The target was the peptidase M15C domain-containing protein from Flavonifractor plautii.

Target sequence: MLNSRDVSLLRADVAANCRKMIELAKADGWPILVTGTVRDEAYQLQCYNNGTSKSKVPTFHGVKAGLAFDICKNVKGQEYSDASFWAYCGALGKRMGFTWGGDWTSFPDKPHFQWDANKQFGNSDILAGRYPPQMPLYEEDDDMAKMTGEEIYIALNEYLSDHEAPEWAKAELQEAVDLGITDGTRPMQLIPRYQAAIMAKRVASK

Starting nanobody, numbered sequentially along its chain: QVQLVESGGGLVQPGRSLRLSCAASGYTISTDWMAWYRQAPGKQRELVASITDRSSATYADSVKGRFTISRDNGKNTVYLQMNSLKPEDTAVYYCNVIGRGYWGQGTQVTVSS

The predicted pose of the binder on its target:
């Protein structure tokens, strides 16, 4: 009977996101142990007969599918008994795009996560050899997307601080320097509209 | 230089209320799922409440009906309204950005007669 714990036996996209889930959970102080990835039919039938699964056939856990994995808390003596661990992992896994078995009403399965393209693929699809498309790889949010408006403004000006004026503008910028309008430094720096208006007023008043 | 700063803790009598705040700086939380945890002395950290980026909330059984998590993305802040406080609610309360490893320093809540 086969019940592997090897993440590399998952479909490559699912494996990548499973590893990422473990990494992100660890950063929040939640140690994950993967306890199941692929299963053969004999092992799955045993799960059915023992009442730990509703299915006689390893659909999402099947060797050809590699679309599901099971976890527990990686703390001896607390593997299955920490409700906060399950709530955390359920939230994280769902945010990443997995369906969480802990949400199932008739047969809850808190260890279980699967890629089914947001419930678009079911057991009958997998049995028929119809698999969900590639799972989008979960990426950490772009630092810019998480920055405040002020932080973005500061970061952009720092990036621009050593950038030259475009070639077409350099001669006119030098004329502005020669006229005393600007010192010519930081020509790509962003300015608020009011500063542009004040500079225009000063020129008009000469 | 992400910071989560919890506030609003204190010493209160049983049956009273407190409102905790978690203000984020250096990080915009508007698209994140956020959580409140608590840890009593000698106990493991317990998830108290979580809130999705669309303001859907989930609660531990021990606090259902008494606590309310909410968010104000305009203030980059998450709240925990704690009503009908019990001695069992005594703990340090922490704010967390789910899946990012960002934690606050915690605020002490003590419920004692």
């Amino acid at each position: 009977m086969l019940n592997s714990r090897d993440v590399s036996l998952l479909r490559a996209d699912v494996a990548a996101n499973c590893r990422k889930m473990i990494e992100l959970a660890k950063a929040d102080g939640w140690p994950i142990l993967v306890t199941g990835t692929v299963r053969d039919e004999a092992y799955q039938l045993q799960c059915y007969n023992n009442g730990t699964s509703k299915s006689k056939v390893p659909t999402f856990h099947g060797v050809k599918a590699g679309l599901a994995f099971d976890i527990c808390k990686n703390v001896k003596g607390q593997e299955y008994s920490d409700a906060s661990f399950w709530a955390y992992c359920g939230a994280l896994g769902k945010r990443m795009g997995f369906t969480w078995g802990g949400d199932w009403t008739s047969f809850p399965d808190k260890p279980h996560f699967q890629w089914d393209a947001n419930k678009q693929f079911g057991n009958s699809d997998i049995l028929a050899g119809r698999y969900p498309p590639q799972m989008p790889l979960y990426e950490e949010d772009d630092d810019m997307a998480k920055m405040t408006g002020e932080e973005i403004y500061i970061a952009l000006n720092e990036y621009l601080s050593d950038h030259e004026a475009p070639e077409w503008a350099k001669a006119e910028l030098q004329e502005a320097v020669d006229l005393g309008i600007t010192d010519g430094t930081r020509p790509m720096q962003l300015i608020p509209r009011y500063q542009a208006a004040i500079m225009a007023k000063r020129v008009a008043s000469k | 230089q992400v910071q989560l700063v919890e506030s609003g803790g204190g010493l209160v009598q049983p049956g009273r209320s407190l409102r905790l705040s978690c203000a984020a700086s250096g990080y915009t939380i508007s698209t994140d799922w956020m959580a409140w945890y608590r840890q009593a002395p000698g106990k493991q950290r317990e998830l108290v409440a979580s809130i999705t980026d669309r303001s859907s909330a989930t609660y531990a059984d021990s606090v259902k009906g008494r606590f309310t998590i909410s968010r104000d993305n305009g203030k980059n802040t998450v709240y925990l309204q704690m009503n009908s406080l019990k001695p069992e609610d005594t703990a340090v309360y922490y704010c967390n950005v789910i899946g990012r490893g960002y934690w606050g320093q915690g605020t002490q809540v003590t419920v004692s007669s």

All structures and effects described here are computed predictions, and none has been tested by experiment.

## Trial 1: G26A and G99I

Together, G26A in CDR1 and G99I in CDR3 were expected to reduce affinity sharply. The variant could not be placed reliably on the target. The binder's Gly26 had made no lasting contact, while its Gly99 backbone had hydrogen-bonded to the target's helical Asp28. A branched side chain may have hindered that close approach, although either mutation could have been responsible.

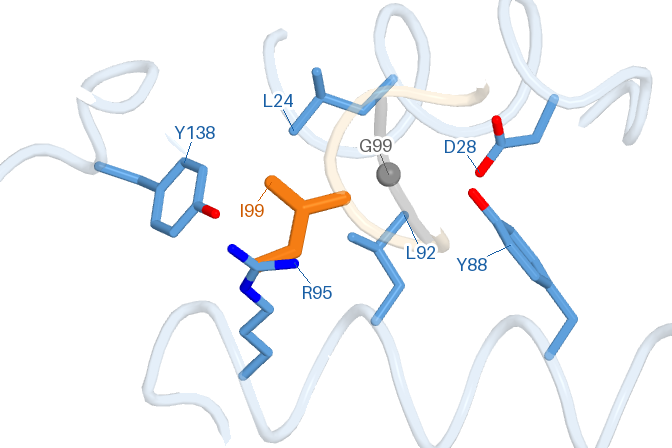
G99I overlaid on the earlier pose near target Asp28, Tyr88 and Arg95, with the old side chain gray, the new one orange and target residues blue. In every panel, a dashed line is a polar contact in that particular model; the text counts only contacts that most of the models share.

## Trial 2: Y27F and T31V

A large loss of affinity was expected from the CDR1 mutations Y27F and T31V. The binder's Tyr27 had rested against target Lys146, and its Thr31 had grazed target Arg95, Asp141 and Lys146. No dependable binding mode remained. Both mutations removed a hydroxyl near charged residues, but the modest original contacts did not explain so large an effect.

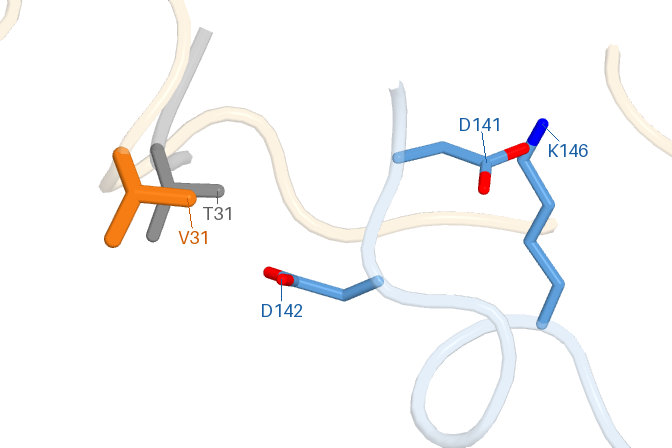
T31V with target Asp141, Asp142 and Lys146.

## Trial 3: Y27F and W33E

Pairing Y27F with W33E, also in CDR1, was expected to reduce affinity greatly. The binder's Trp33 had lain across Ala91, Lys94 and Arg95 on a target helix, and the variant's placement was uncertain. Glutamate might seem suited to basic neighbors, but it lacks the broad ring that can cover their aliphatic stems. Its effect could not be separated from that of Y27F.

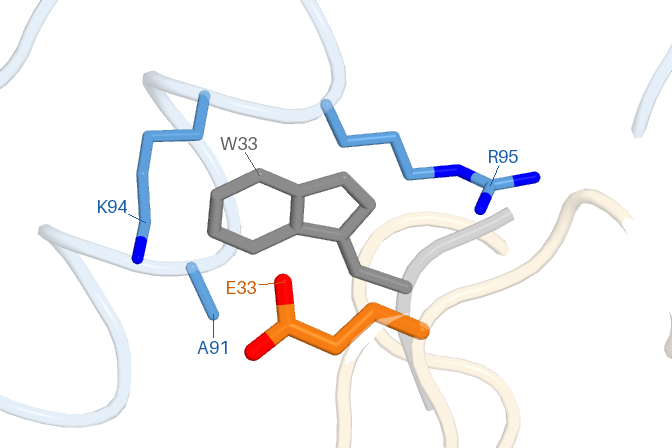
W33E with target Ala91, Lys94 and Arg95.

## Trial 4: Y27R and I98F

Y27R in CDR1 and I98F in CDR3 were together expected to enhance affinity, and both were carried forward. The binder's Arg27 still leaned on target Lys146, though this brought like charges together. Its Ile98 had touched target Tyr88 and made a backbone hydrogen bond to Arg95. Phe98 gave up that bond but reached target Tyr88, Ala91 and Leu92, plausibly covering this hydrophobic helical patch more fully.

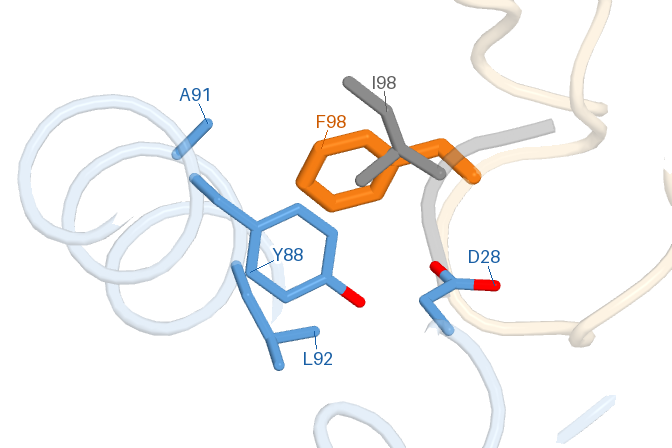
I98F with target Asp28, Tyr88, Ala91 and Leu92.

## Trial 5: R27Y

The reversion R27Y was expected to leave affinity about the same and was not kept. Tyrosine preserved the contact with target Lys146 without the charge repulsion, while the binder's Thr28 lost a hydrogen bond to the backbone of target Met147. Since either residue served at position 27, the previous gain probably came from I98F.

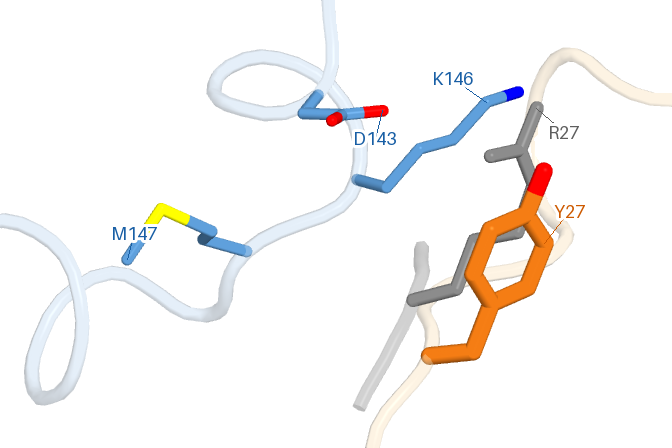
R27Y with target Asp143, Lys146 and Met147.

## Trial 6: A57G

A57G in CDR2 was expected to enhance affinity, and it joined the best design so far. Neither alanine nor glycine made steady contact with the target, so the contacts offered no explanation. Glycine permits more backbone conformations, which may have helped indirectly.

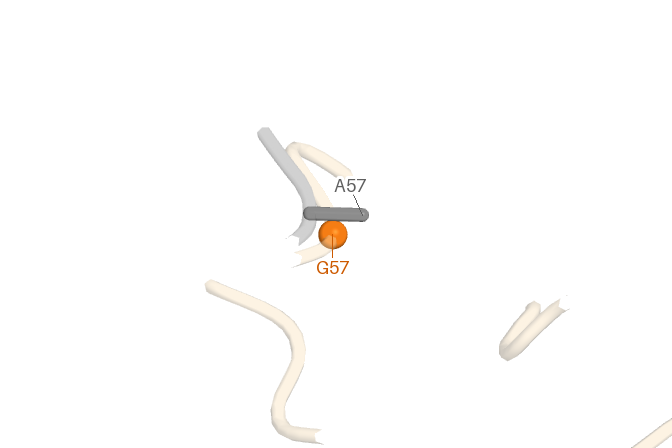
A57G, with no target residue close enough to be drawn.

## Trial 7: R100K and G101I

The CDR3 pair R100K and G101I was expected to reduce affinity severely. The binder's Arg100 had formed a salt bridge with target Asp143, and its Gly101 backbone had hydrogen-bonded to target Asp28. The variant had no trustworthy position on the target. Lysine retained the charge, so crowding by isoleucine was a plausible cause, though it was not isolated.

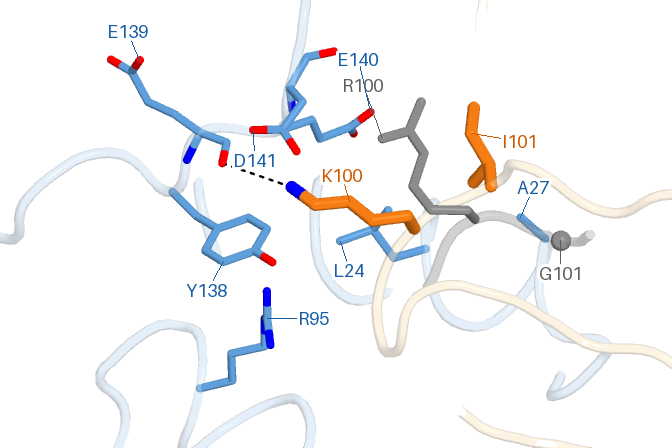
R100K and G101I with target Ala27, Arg95 and Tyr138 to Asp141.

## Trial 8: R100H

Little change in affinity was expected from R100H, and arginine stayed. Histidine, shorter and mostly uncharged, lost the salt bridge to target Asp143 and only brushed target Ala27 and Asp28. That bridge apparently contributed little, as often happens when charged groups are exposed to water.

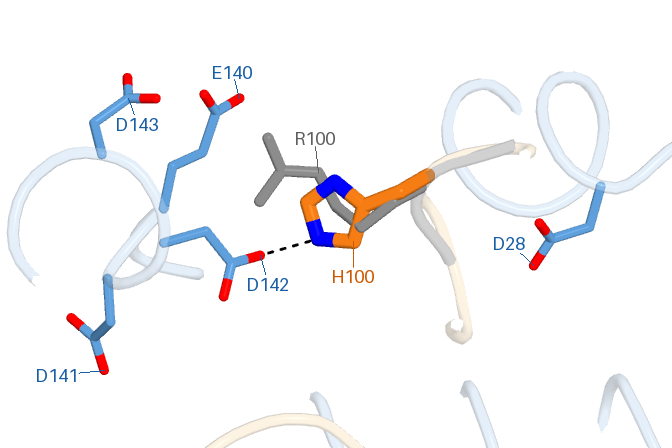
R100H with target Asp28 and Glu140 to Asp143.

## Trial 9: R27Y and W33F

Combining R27Y with W33F was expected to reduce affinity substantially. The binder's Arg27 had lain against target Lys146, and its Trp33 against target Ala91 and Arg95; the variant could not be positioned with confidence. Because R27Y alone had been neutral in an earlier design, W33F was the likelier cause. A smaller aromatic ring seemed insufficient for this surface.

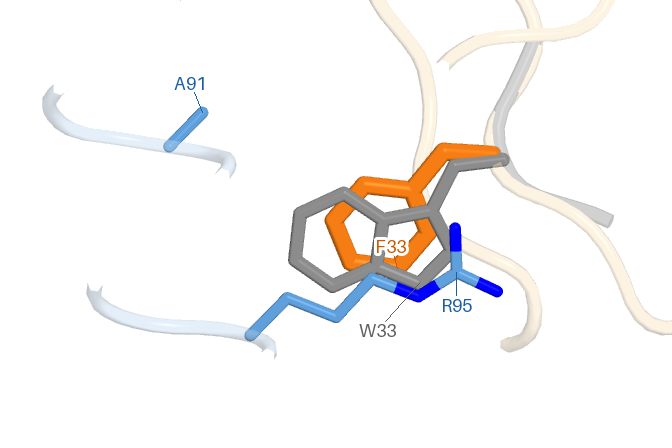
W33F overlaid on the earlier pose, with target Ala91 and Arg95.

## Trial 10: N96R

On its own, N96R in CDR3 was expected to cause a steep fall in affinity. The binder's Asn96 had hydrogen-bonded to target Asp28, and no reliable arrangement emerged with arginine. Although opposite in charge to the aspartate, arginine was probably too long for a site where the CDR3 backbone already lay close.

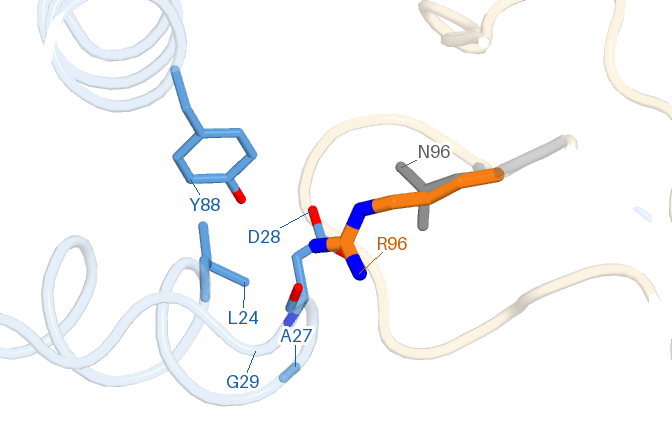
N96R overlaid on the earlier pose, with target Ala27, Asp28 and Tyr88.

## Trial 11: W33D

W33D was expected to reduce affinity markedly. Where tryptophan had covered target Ala91 and Arg95, aspartate made no lasting contact. The binder's framework residue Leu47 also lost its backbone hydrogen bond to target Ser84 and its packing against Ser84 and Ala87.

New interactions did not compensate: binder Arg27 formed a salt bridge with target Asp141, and binder Phe98 met target Arg95, while binder Arg100 came near that same positive charge. This single mutation suggested that Trp33 helped seat the whole nanobody.

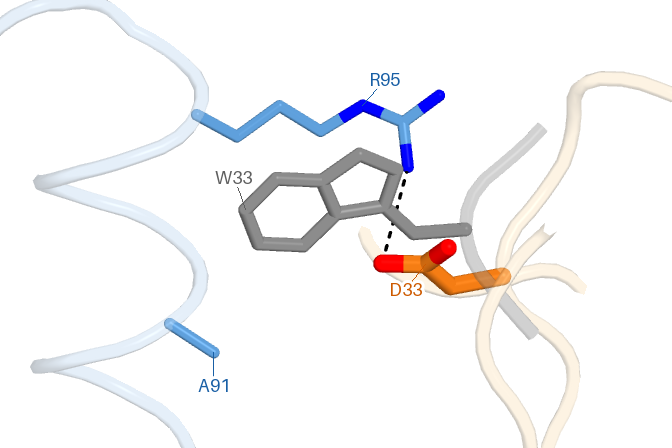
W33D with target Ala91 and Arg95.

## Trial 12: S55G and F98I

An enhancement of affinity was expected from S55G in CDR2 together with the reversion F98I, and both were kept. Position 55 had no steady target contact before or after. The binder's Ile98 held target Tyr88 and Leu92 but no longer reached Ala91.

Elsewhere, binder Trp33 gained contact with target Lys94, and binder Arg100 hydrogen-bonded to target Tyr138, while binder Arg27 and Thr28 let go of target Lys146. The gain may have reflected this resettling of the loops, and neither mutation could be credited alone.

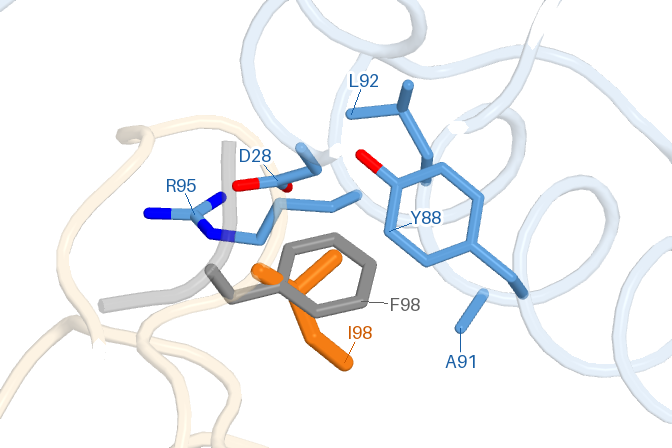
F98I with target Tyr88, Ala91, Leu92 and Arg95.

## Trial 13: N96Q and R100K

Two conservative CDR3 mutations, N96Q and R100K, were expected to reduce affinity. The binder's Gln96 preserved the hydrogen bond to target Asp28. Its Arg100, however, had been nestled against target Tyr138 and Glu140, with hydrogen bonds to Tyr138 and the backbone of Glu139 and Glu140, plus a salt bridge to Asp141. Lysine only skimmed this loop, perhaps because it lacks arginine's flat, hydrogen-bonding guanidinium group.

The binder's framework residues Gln44 and Trp103 also lost their contacts with target Gln78 and Asp28, respectively. Either mutation could have contributed.

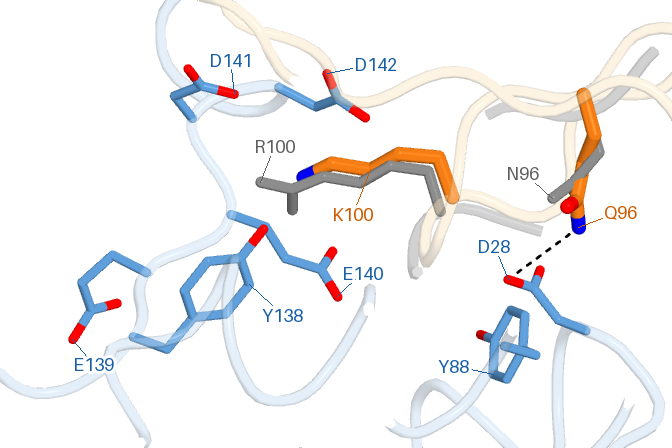
R100K and N96Q with target Asp28 and Tyr138 to Asp142.

## Trial 14: R100Y and Y102E

With R100Y and Y102E in CDR3, a major reduction in affinity was expected. The binder's Tyr100 traded arginine's network on the target's Tyr138 to Asp141 loop for a backbone hydrogen bond to target Asp28. Its Tyr102 had lightly touched target Asp28 and Asp141, whereas Glu102 made no steady contact.

Binder Thr31 gained a hydrogen bond to target Asp141, but binder Tyr37 lost its bond to target Trp30, and binder Asn96 and Trp103 lost hold of target Asp28. Removing a positive charge and adding a negative one probably suited these acidic surroundings poorly.

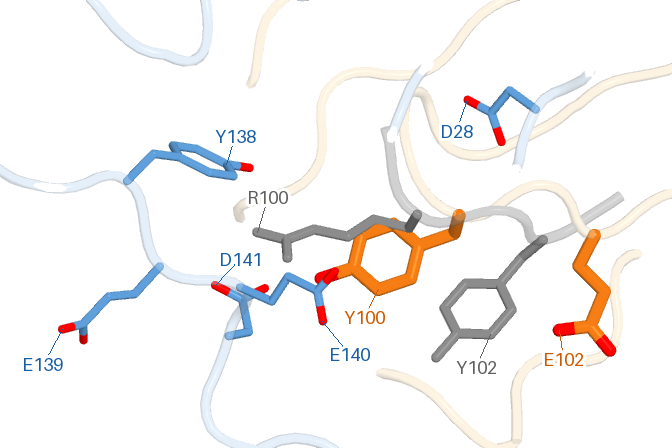
R100Y and Y102E with target Asp28 and Tyr138 to Asp141.

## Trial 15: T28P and G101D

T28P in CDR1 and G101D in CDR3 were expected to reduce affinity considerably. No convincing binding mode was found. The binder's Thr28 had no stable contact by this stage, but its Gly101 backbone had bonded to target Asp28. Aspartate there could have repelled the target's carboxylate, and proline could have distorted CDR1.

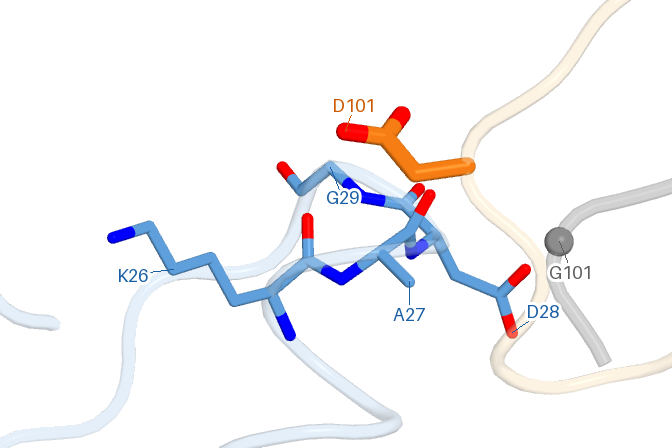
G101D overlaid on the earlier pose, with target Lys26 to Gly29.

## Trial 16: G26Q and G101S

Affinity was expected to fall sharply with G26Q in CDR1 and G101S in CDR3. The binder's Gly26 had not engaged the target, whereas its Gly101 had bonded to target Asp28, and the variant's placement was unresolved. Even serine may have been too much at position 101, although Gly26 could also have mattered for loop shape.

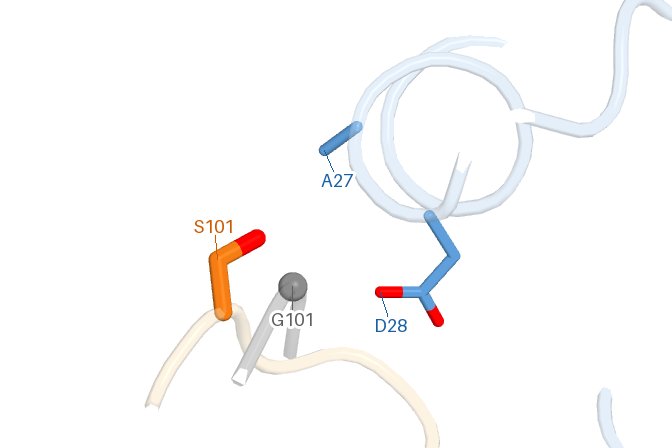
G101S with target Ala27 and Asp28.

## Trial 17: G26H and W33D

The CDR1 combination G26H and W33D was expected to reduce affinity heavily, and it gave no dependable model of the complex. The binder's Gly26 had no contact to lose, but its Trp33 had spanned target Ala91, Lys94 and Arg95. W33D alone had already been very unfavorable, so it may have sufficed here.

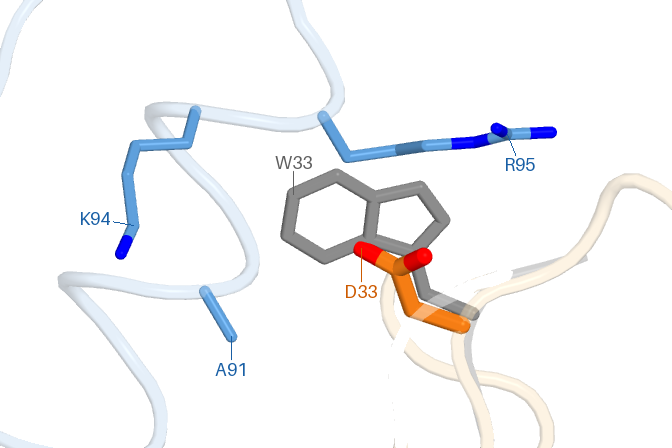
W33D with target Ala91, Lys94 and Arg95.

## Trial 18: W33Q and G99Q

A large drop in affinity was expected from W33Q in CDR1 and G99Q in CDR3. The variant could not be located confidently on the target. Glutamine removed the ring covering target Ala91, Lys94 and Arg95, and added bulk where the binder's backbone had bonded to target Asp28. Either change could have unsettled the interface.

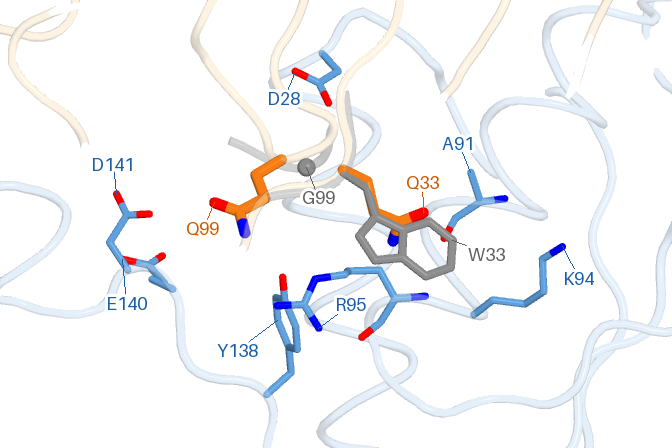
W33Q and G99Q overlaid on the earlier pose, with target Asp28, Ala91, Lys94 and Arg95.

## What the predictions favored

The overall best design came from trial 12 and was expected to enhance affinity greatly over the starting nanobody, with a confidently modelled interface. It carried Y27R, S55G and A57G, with position 98 back at isoleucine.

Final sequence: QVQLVESGGGLVQPGRSLRLSCAASGRTISTDWMAWYRQAPGKQRELVASITDRGSGTYADSVKGRFTISRDNGKNTVYLQMNSLKPEDTAVYYCNVIGRGYWGQGTQVTVSS

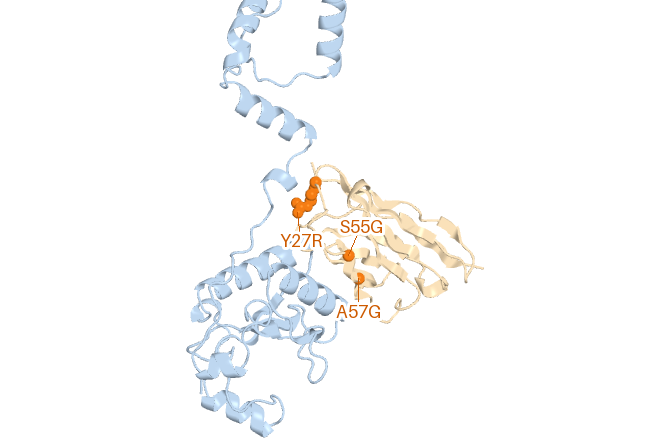
The whole final complex, with the target pale blue, the binder pale orange and side chains that differ from the start as orange spheres.

On the target's helical surface, the predictions favored tryptophan at binder position 33, over Ala91, Lys94 and Arg95, and a hydrophobic residue at 98, against Tyr88 and Leu92. Both isoleucine and phenylalanine served at 98. The binder's framework contributed too, with Leu47 against target Ser84, Ala87 and Tyr88, Tyr37 against target Trp30, and Gln44 bonded to target Gln78.

Target Asp28 was best met by a compact CDR3, with hydrogen bonds from binder Asn96 and the backbones of Gly99 and Gly101, and with framework Trp103 alongside. The target's acidic Tyr138 to Asp141 loop favored arginine at binder position 100 in the final arrangement, although histidine had been tolerated earlier. Binder Arg27 also ended in a salt bridge with target Asp141. Glycines at binder positions 55 and 57 accompanied predicted gains without steady target contact.

The predictions argued against replacing binder Trp33 with smaller or acidic residues, putting arginine at 96, or making CDR3 more negative. They also discouraged side chains at binder positions 26, 99 and 101, though those glycines were only ever changed alongside another mutation.